Researcher: The target is a polyhydroxyalkanoic acid system protein from a Chitinophagaceae bacterium: MPNIEMSIPHSIGQEEALTRIKKLIGNVQTKFAGQVKDVQEEWNGNEGAFSFSVMGMAISGKLTVNNSEVALDGKLPLAASMFQGKIKELIADEAKKVLS

The starting nanobody, numbered sequentially rather than by an antibody scheme, is: QVQLQESGGGLVQAGGSLRLSCAASGRIRSIKVAGWFRQAPGKEREFVAAILWSSGDTNYADSVKGRFTISRDNAKNTVYLQMNSLKPEDTAVYYCAAIIRDIDGDRGLYWGQGTQVTVSS

Predicted complex (target, then binder):
Amino acid sequence: MPNIEMSIPHSIGQEEALTRIKKLIGNVQTKFAGQVKDVQEEWNGNEGAFSFSVMGMAISGKLTVNNSEVALDGKLPLAASMFQGKIKELIADEAKKVLS
Amino acid sequence: QVQLQESGGGLVQAGGSLRLSCAASGRIRSIKVAGWFRQAPGKEREFVAAILWSSGDTNYADSVKGRFTISRDNAKNTVYLQMNSLKPEDTAVYYCAAIIRDIDGDRGLYWGQGTQVTVSS
């Protein structure tokens, strides 16, 4: 199954990064209204599970907020891999904005 | 340049069948993955079916499983959608999409212009 694996470096420490990432994820449905639907997230400490849909395609994964990076491992159905490059670019752009 | 052109849409009664074709043309080195999406009036475009070009592996939306079949003809750079047991809720503009590597080695997502499928009761 195709997947997205990313690491976004940061230097703001785990606690601050976690706060900012939770805020970013909480705002995703509003910021990208009409593009993503059914955004869900569940957190266990510094690990989060997320899911959403784009054009009826379910995407899911987990992220881990560490002291110097945020790691992401996402699973994509075959059709969503058509958009893998754009998905990675969007994630990197948004994460870099909040973690800088 | 690379272009995708759909054909085979039209008006059909519920329970009927249609076969859509999408021919890729232009400066193509390889097709990586191709698929079909549809957009009904007042709704967002949604996934229908996809096929990985190298392996033939397929993936379908739940709403069409068992009724629709995606296939490809590598020699013709063409992807097909066989639609059986059509329902009025299948009415939509159907779009072909593909990830294609062109002759220059650049890889991109291409969309067709769409073909109307109308299923009457």
């Amino acid at each position: 199954m195709p997947n997205i694996e990313m690491s976004i470096p940061h230097s703001i420490g785990q606690e601050e990064a976690l706060t900012r990432i939770k805020k970013l994820i909480g705002n995703v449905q509003t910021k990208f209204a009409g593009q993503v639907k059914d955004v869900q997230e569940e957190w266990n400490g510094n690990e989060g599970a997320f899911s959403f849909s784009v054009m009826g395609m379910a995407i899911s994964g987990k992220l881990t907020v560490n002291n110097s990076e945020v790691a992401l491992d996402g699973k994509l159905p075959l059709a969503a891999s058509m958009f893998q490059g754009k998905i990675k670019e969007l994630i990197a752009d948004e994460a870099k904005k909040v973690l800088s | 340049q690379v272009q995708l052109q759909e054909s085979g849409g039209g008006l059909v009664q519920a329970g009927g069948s249609l076969r859509l074709s999408c021919a890729a043309s232009g400066r193509i080195r390889s097709i990586k993955v191709a698929g079909w999406f549809r957009q009904a009036p007042g709704k967002e475009r949604e996934f229908v079916a996809a096929i990985l070009w190298s392996s033939g592996d397929t993936n379908y939306a739940d709403s069409v499983k068992g009724r629709f079949t995606i296939s490809r003809d590598n020699a013709k750079n063409t992807v097909y959608l066989q639609m059986n047991s059509l329902k009025p809720e299948d009415t939509a503009v159907y779009y072909c999409a593909a990830i294609i590597r062109d002759i220059d080695g650049d890889r991109g997502l291409y969309w067709g212009q769409g073909t109307q499928v109308t299923v009457s009761s």

Modeller: Every structure here, and every gain, loss or tie, is computed rather than measured.

Researcher: The first step changes the binder's V to Y at position 33, A to I at 50 and L to I at 109. On the target, V33 touches L78 and M82, A50 touches L78 and A79, and L109 touches F83. Is this modelled as affinity-enhancing, affinity-reducing or neutral?

Modeller: Predicted to be about neutral, so the start remains the parent sequence. Y33 trades the target's L78 for S81, I50 adds M82, and I109 keeps F83. Gains and losses may cancel.

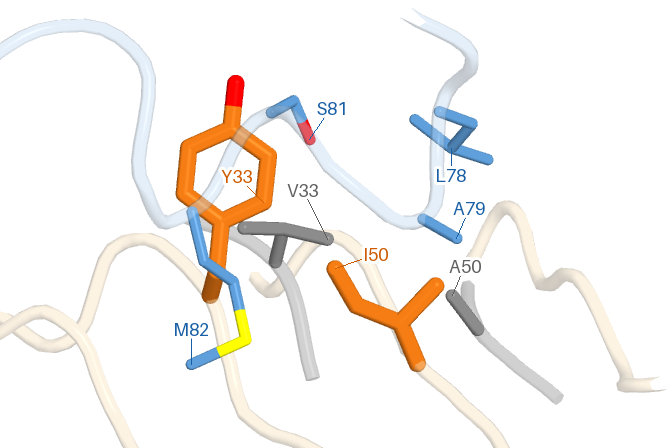
A to I at 50 and V to Y at 33, with old side chains gray, new ones orange, and target L78, A79, S81 and M82 blue. In every panel, a dashed line is a polar contact in that particular model; the text follows the consensus of the predictions, so the two can differ.

Researcher: Next come T to S at position 58, which grazes target L78, and I to V at 99, which rests against target M82. What's the predicted effect on binding?

Modeller: Positive, as modelled, and both mutations enter the parent sequence. Their contacts persist, and binder L109 now reaches M82 too. The smaller valine may let CDR3 settle around that methionine, though neither mutation is tested alone.

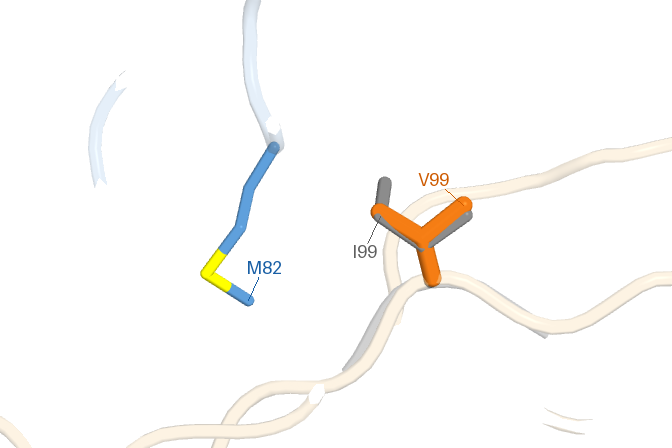
I to V at 99, beside target M82.

Researcher: Explain what L to I at position 52 and L to R at 109 do. The first leucine meets target L78, the second M82 and F83.

Modeller: They severely impair predicted binding, and are dropped. No reliable bound arrangement emerges. Arginine probably suffers from bringing a charge against two nonpolar side chains, although the isoleucine could contribute.

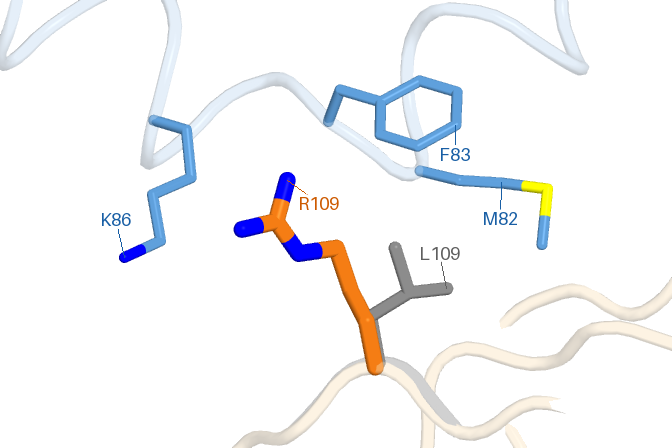
L to R at 109, laid onto the parent's pose, with target M82, F83 and K86.

Researcher: Would predicted binding be better or worse after I to M at position 51, L to D at 52 and A to V at 97? Binder L52 lies against target L78, which I51 only brushes, while A97 hardly reaches target M82.

Modeller: Neither, it is expected to be similar, so the parent sequence stays. M51 and D52 keep those contacts, and V97 packs against M82. Better packing there might offset placing a charge beside leucine.

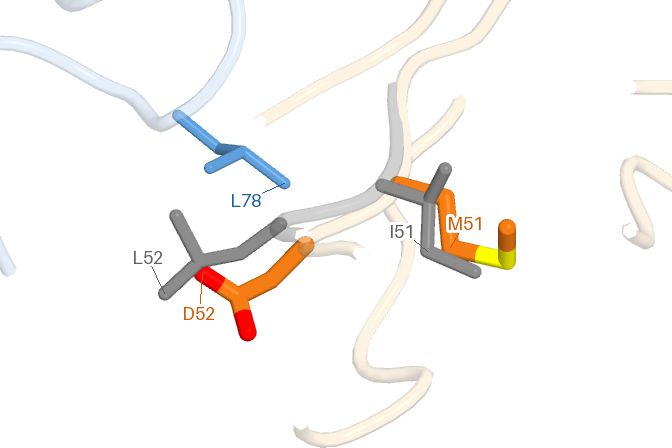
L to D at 52 and I to M at 51, near target L78.

Researcher: Take G to P at position 35, L to R at 52 and V to I at 99. Binder G35 skims target M82, while L52 and V99 contact target L78 and M82 respectively. How does this variant compare with the parent sequence?

Modeller: It is predicted to bind far more weakly, and is discarded. Its placement is uncertain. Isoleucine was tolerated at 99 initially, so suspicion falls on proline distorting the strand or arginine crowding L78.

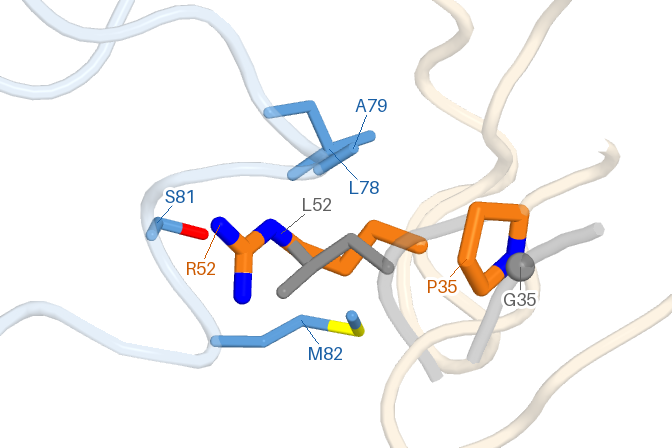
L to R at 52 and G to P at 35, with target L78, A79, S81 and M82.

Researcher: Classify A to S at position 34, A to G at 97 and L to R at 109. Both alanines graze target M82, and the leucine covers M82 and F83.

Modeller: Strongly affinity-reducing in the prediction, so nothing carries forward. There is no dependable complex. Both variants with arginine at 109 fare badly, suggesting that charge is unwelcome there, though glycine could also loosen the base of CDR3.

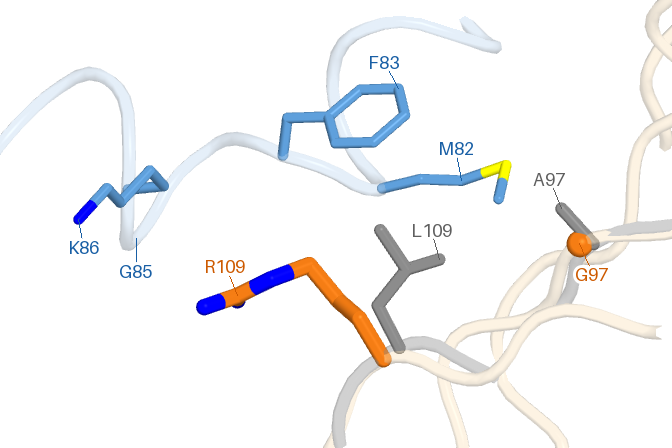
L to R at 109 and A to G at 97, with target M82, F83, G85 and K86.

Researcher: What's the effect of A to V at position 50, D to P at 57 and A to V at 97? Binder A50 sits against target L78 and A79; the other two only skim L78 and M82 respectively.

Modeller: Positive, by prediction, and all three join the parent sequence. V50 keeps its partners and adds target M82, which V97 also presses against, while P57 stays marginal. The valines plausibly fill space around the methionine, but the credit belongs to the set.

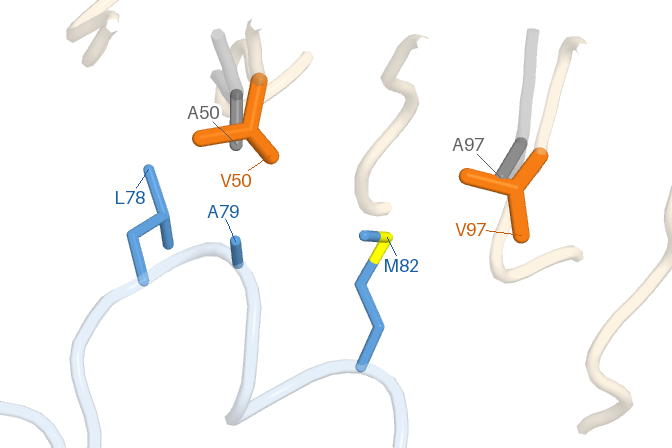
A to V at both 50 and 97, with target L78, A79 and M82.

Researcher: Explain what V to L at position 50, V to G at 97 and V to F at 99 do. All three valines touch target M82, and the first also meets L78 and A79.

Modeller: They greatly impair modelled binding, so the valines stay. The binder cannot be placed with confidence. Two larger side chains may crowd the methionine while glycine removes its support.

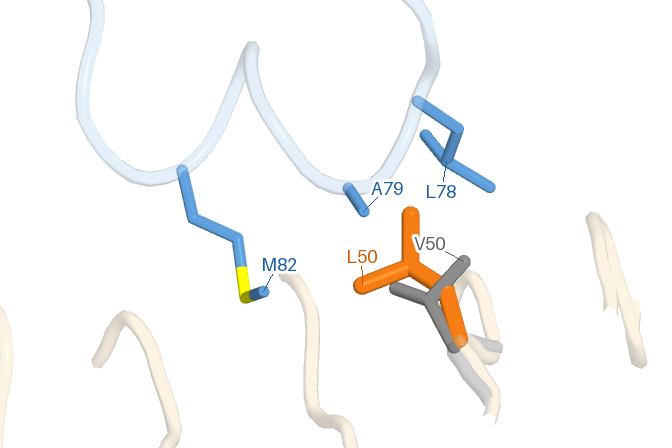
V to L at 50, laid onto the parent's pose, with target L78, A79 and M82.

Researcher: Now V to Y at position 50, V to I at 99 and L to W at 109. The old residues share target M82, with position 50 also on L78 and A79, and 109 on F83. Better or worse?

Modeller: Much worse, the prediction suggests, and the parent sequence stands. No trustworthy contacts emerge, but two bulky aromatics probably overfill a region already well packed.

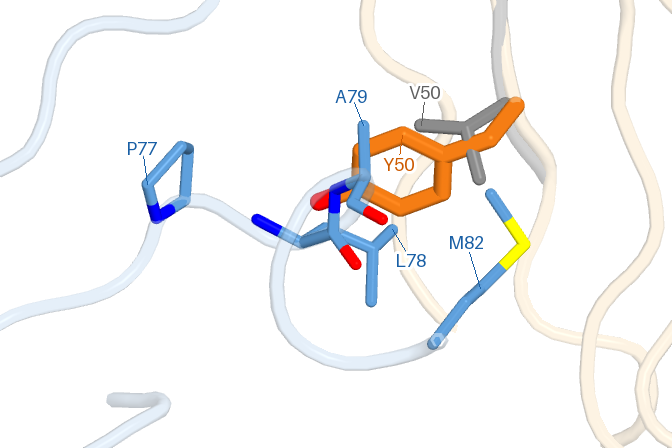
V to Y at 50, laid onto the parent's pose, with target P77, L78, A79 and M82.

Researcher: Describe the expected binding with V to F at position 33, V to Y at 50 and L to M at 52. On the target, V33 currently touches M82, V50 touches L78, A79 and M82, and L52 touches L78.

Modeller: It is computed to be far weaker than for the parent sequence, which is retained. The complex is unresolved. Tyrosine at 50 is again a suspect, especially as an aromatic at 33 was tolerated in the first step.

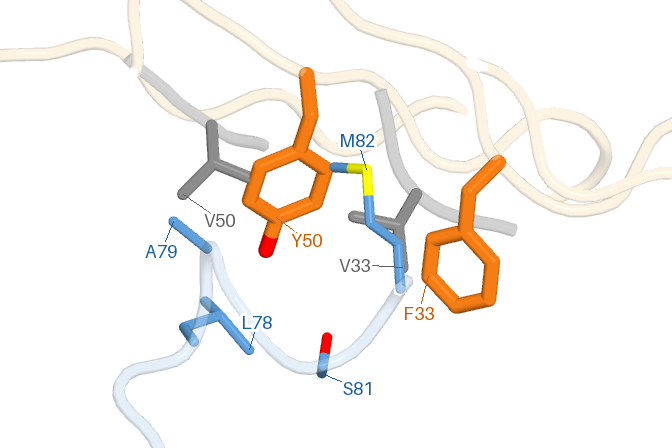
V to Y at 50 and V to F at 33, with target L78, A79, S81 and M82.

Researcher: How would you classify L to I at position 52, V to T at 99 and L to F at 109? The old residues contact target L78, M82, and both M82 and F83, respectively.

Modeller: As sharply reducing predicted affinity, so none is kept. With no convincing pose, contacts cannot explain why such modest mutations cost so much. Threonine might bury an unpaired hydroxyl, or the rigid phenyl ring might fit poorly.

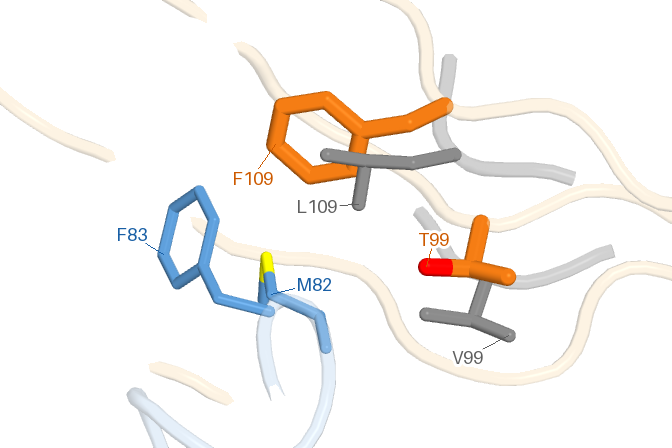
L to F at 109 and V to T at 99, with target M82 and F83.

Researcher: This step makes V to I at position 97 and V to D at 99, where both valines lean on target M82. The effect, briefly?

Modeller: Very negative, as computed, leaving the parent sequence unchanged. No clear binding mode appears. Stripping water from aspartate to set it against methionine is the likelier cost, though isoleucine may also be too large.

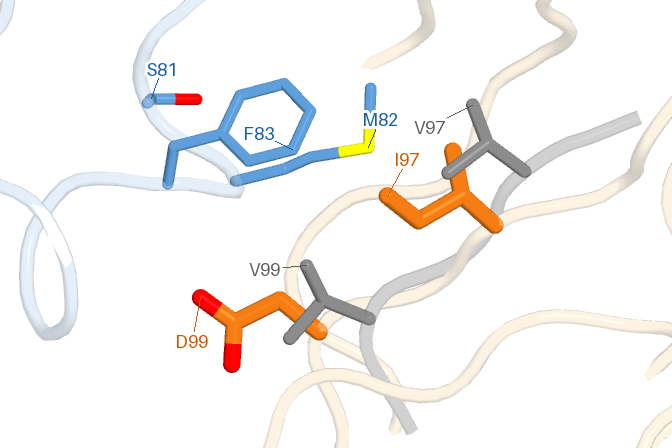
V to I at 97 and V to D at 99, with target S81, M82 and F83.

Researcher: What do W to A at position 53 and V to A at 97 do? The tryptophan has no consistent target contact, and the valine meets target M82.

Modeller: They impair predicted binding and are set aside. A53 likewise lacks a steady partner, and A97 nearly loses M82, although binder R45 gains target M55. This supports a packing role for valine at 97, without excluding an indirect role for the tryptophan.

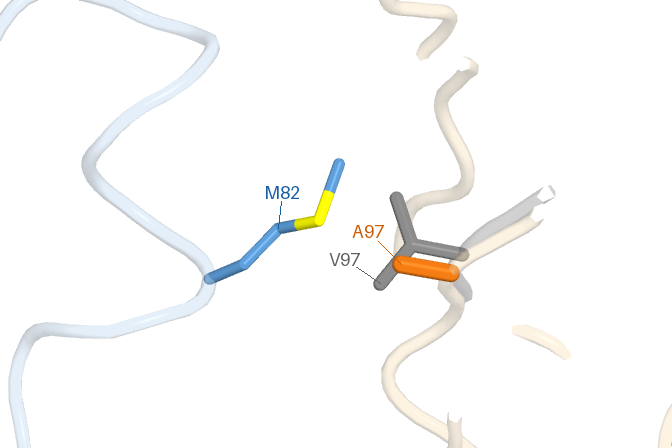
V to A at 97, beside target M82.

Researcher: Would predicted binding be better or worse after V to I at position 33, S to G at 55 and L to P at 109? The valine touches target M82, the leucine M82 and F83, and the serine nothing consistently.

Modeller: Better, according to the prediction, and this becomes the parent sequence. I33 spans target L78 and M82, P109 keeps only F83, and G55 has no regular partner. Binder E44 and N59 also pick up packing against target G34 and L78 respectively. Isoleucine's longer reach and a small shift in seating may help, but the mutations' shares cannot be separated.

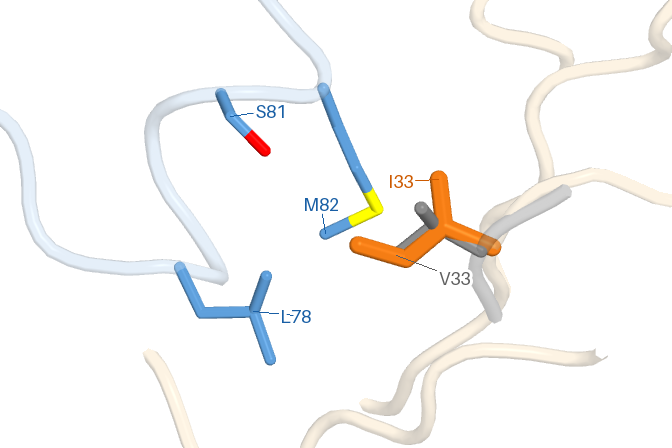
V to I at 33, with target L78, S81 and M82.

Researcher: Consider I to R at position 33, V to E at 50 and V to I at 97. All three old residues contact target M82, the first two also L78, and the second A79. How does modelled binding compare?

Modeller: It is expected to be much weaker, so the parent sequence holds. The binder finds no credible position, probably because two charges land on a nonpolar patch.

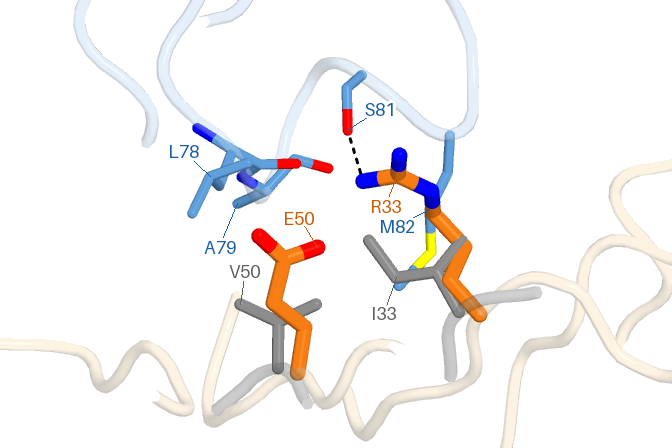
V to E at 50 and I to R at 33, with target L78, A79, S81 and M82.

Researcher: Classify I to W at position 33, G to W at 35 and V to Y at 97. The isoleucine meets target L78 and M82, the valine meets M82, and the glycine just brushes it.

Modeller: Heavily affinity-reducing, as modelled, and not adopted. The bound geometry is uncertain, but three large rings would likely occupy the space the target's helix needs.

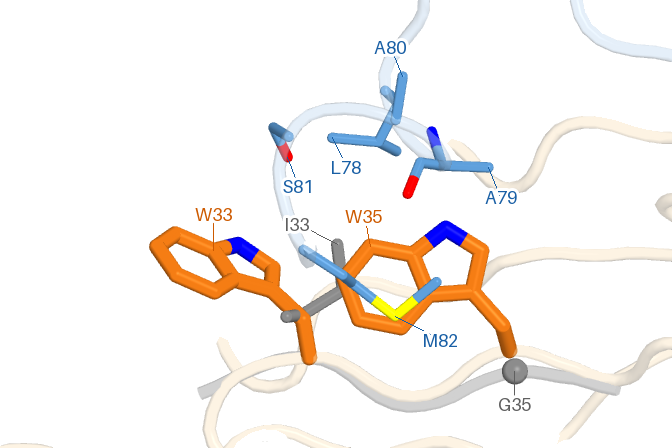
I to W at 33 and G to W at 35, laid onto the parent's pose, with target L78, A79, A80, S81 and M82.

Researcher: What's the effect of P to S at position 57 and P to E at 109? The first proline grazes target L78, and the second rests on F83.

Modeller: Strongly negative for predicted binding, so both prolines stay. No firm pose results. Glutamate beside F83 fits the earlier suspicion about charge at 109, although serine may also loosen CDR2.

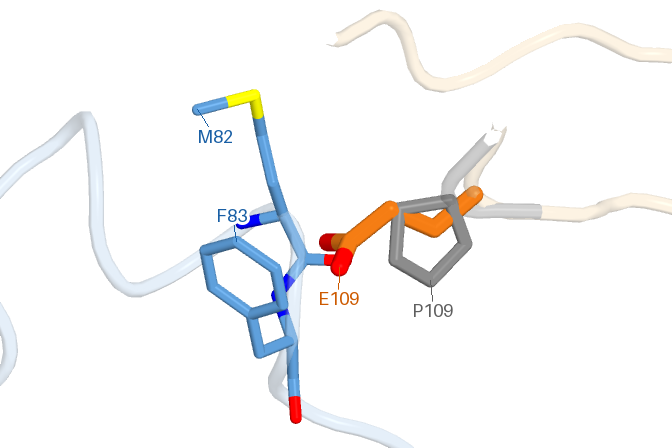
P to E at 109, laid onto the parent's pose, with target M82 and F83.

Researcher: Which design is best overall?

Modeller: The one carrying I33, V50, G55, P57, S58, V97, V99 and P109. It is predicted to bind far better than the start, with moderate confidence in its interface: QVQLQESGGGLVQAGGSLRLSCAASGRIRSIKIAGWFRQAPGKEREFVAVILWSGGPSNYADSVKGRFTISRDNAKNTVYLQMNSLKPEDTAVYYCVAVIRDIDGDRGPYWGQGTQVTVSS

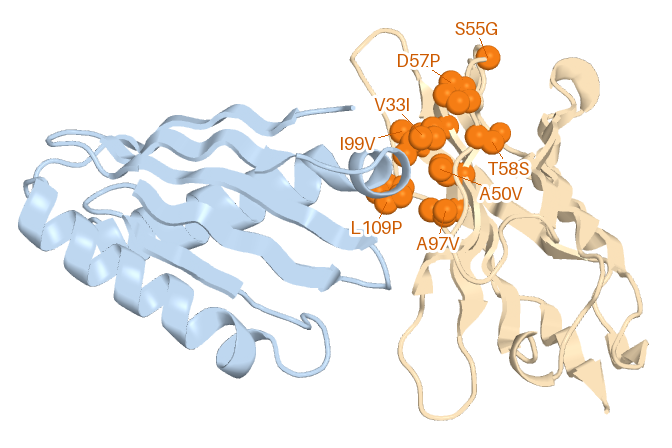
The whole final complex, with the target pale blue, the binder pale orange, and side chains that differ from the start as orange spheres.

Researcher: What does this target want from a binder?

Modeller: The predictions favor a snug nonpolar surface around the target's helical L78, A79, M82 and F83. On the binder, that means medium, branched side chains surrounding the methionine, with isoleucine at 33 and valines at 50, 97 and 99, plus proline or an aliphatic residue at 109 against F83.

The binder's framework aromatics, never varied here, also carry the interface. F37 touches target M55, M57, M82 and F83, and W111 touches F83. Binder F47 meets target M57 and A79 and forms a backbone hydrogen bond with M55. The binder's polar E44 and N59 add contacts with target G34 and L78.

The predictions disfavor charge at binder positions 33, 50, 99 and 109, aromatic bulk at 50, 97, 99 and 109, shrinking V97, and replacing G35 with proline or tryptophan. Since the mutations always come in groups, each of these preferences is an inference.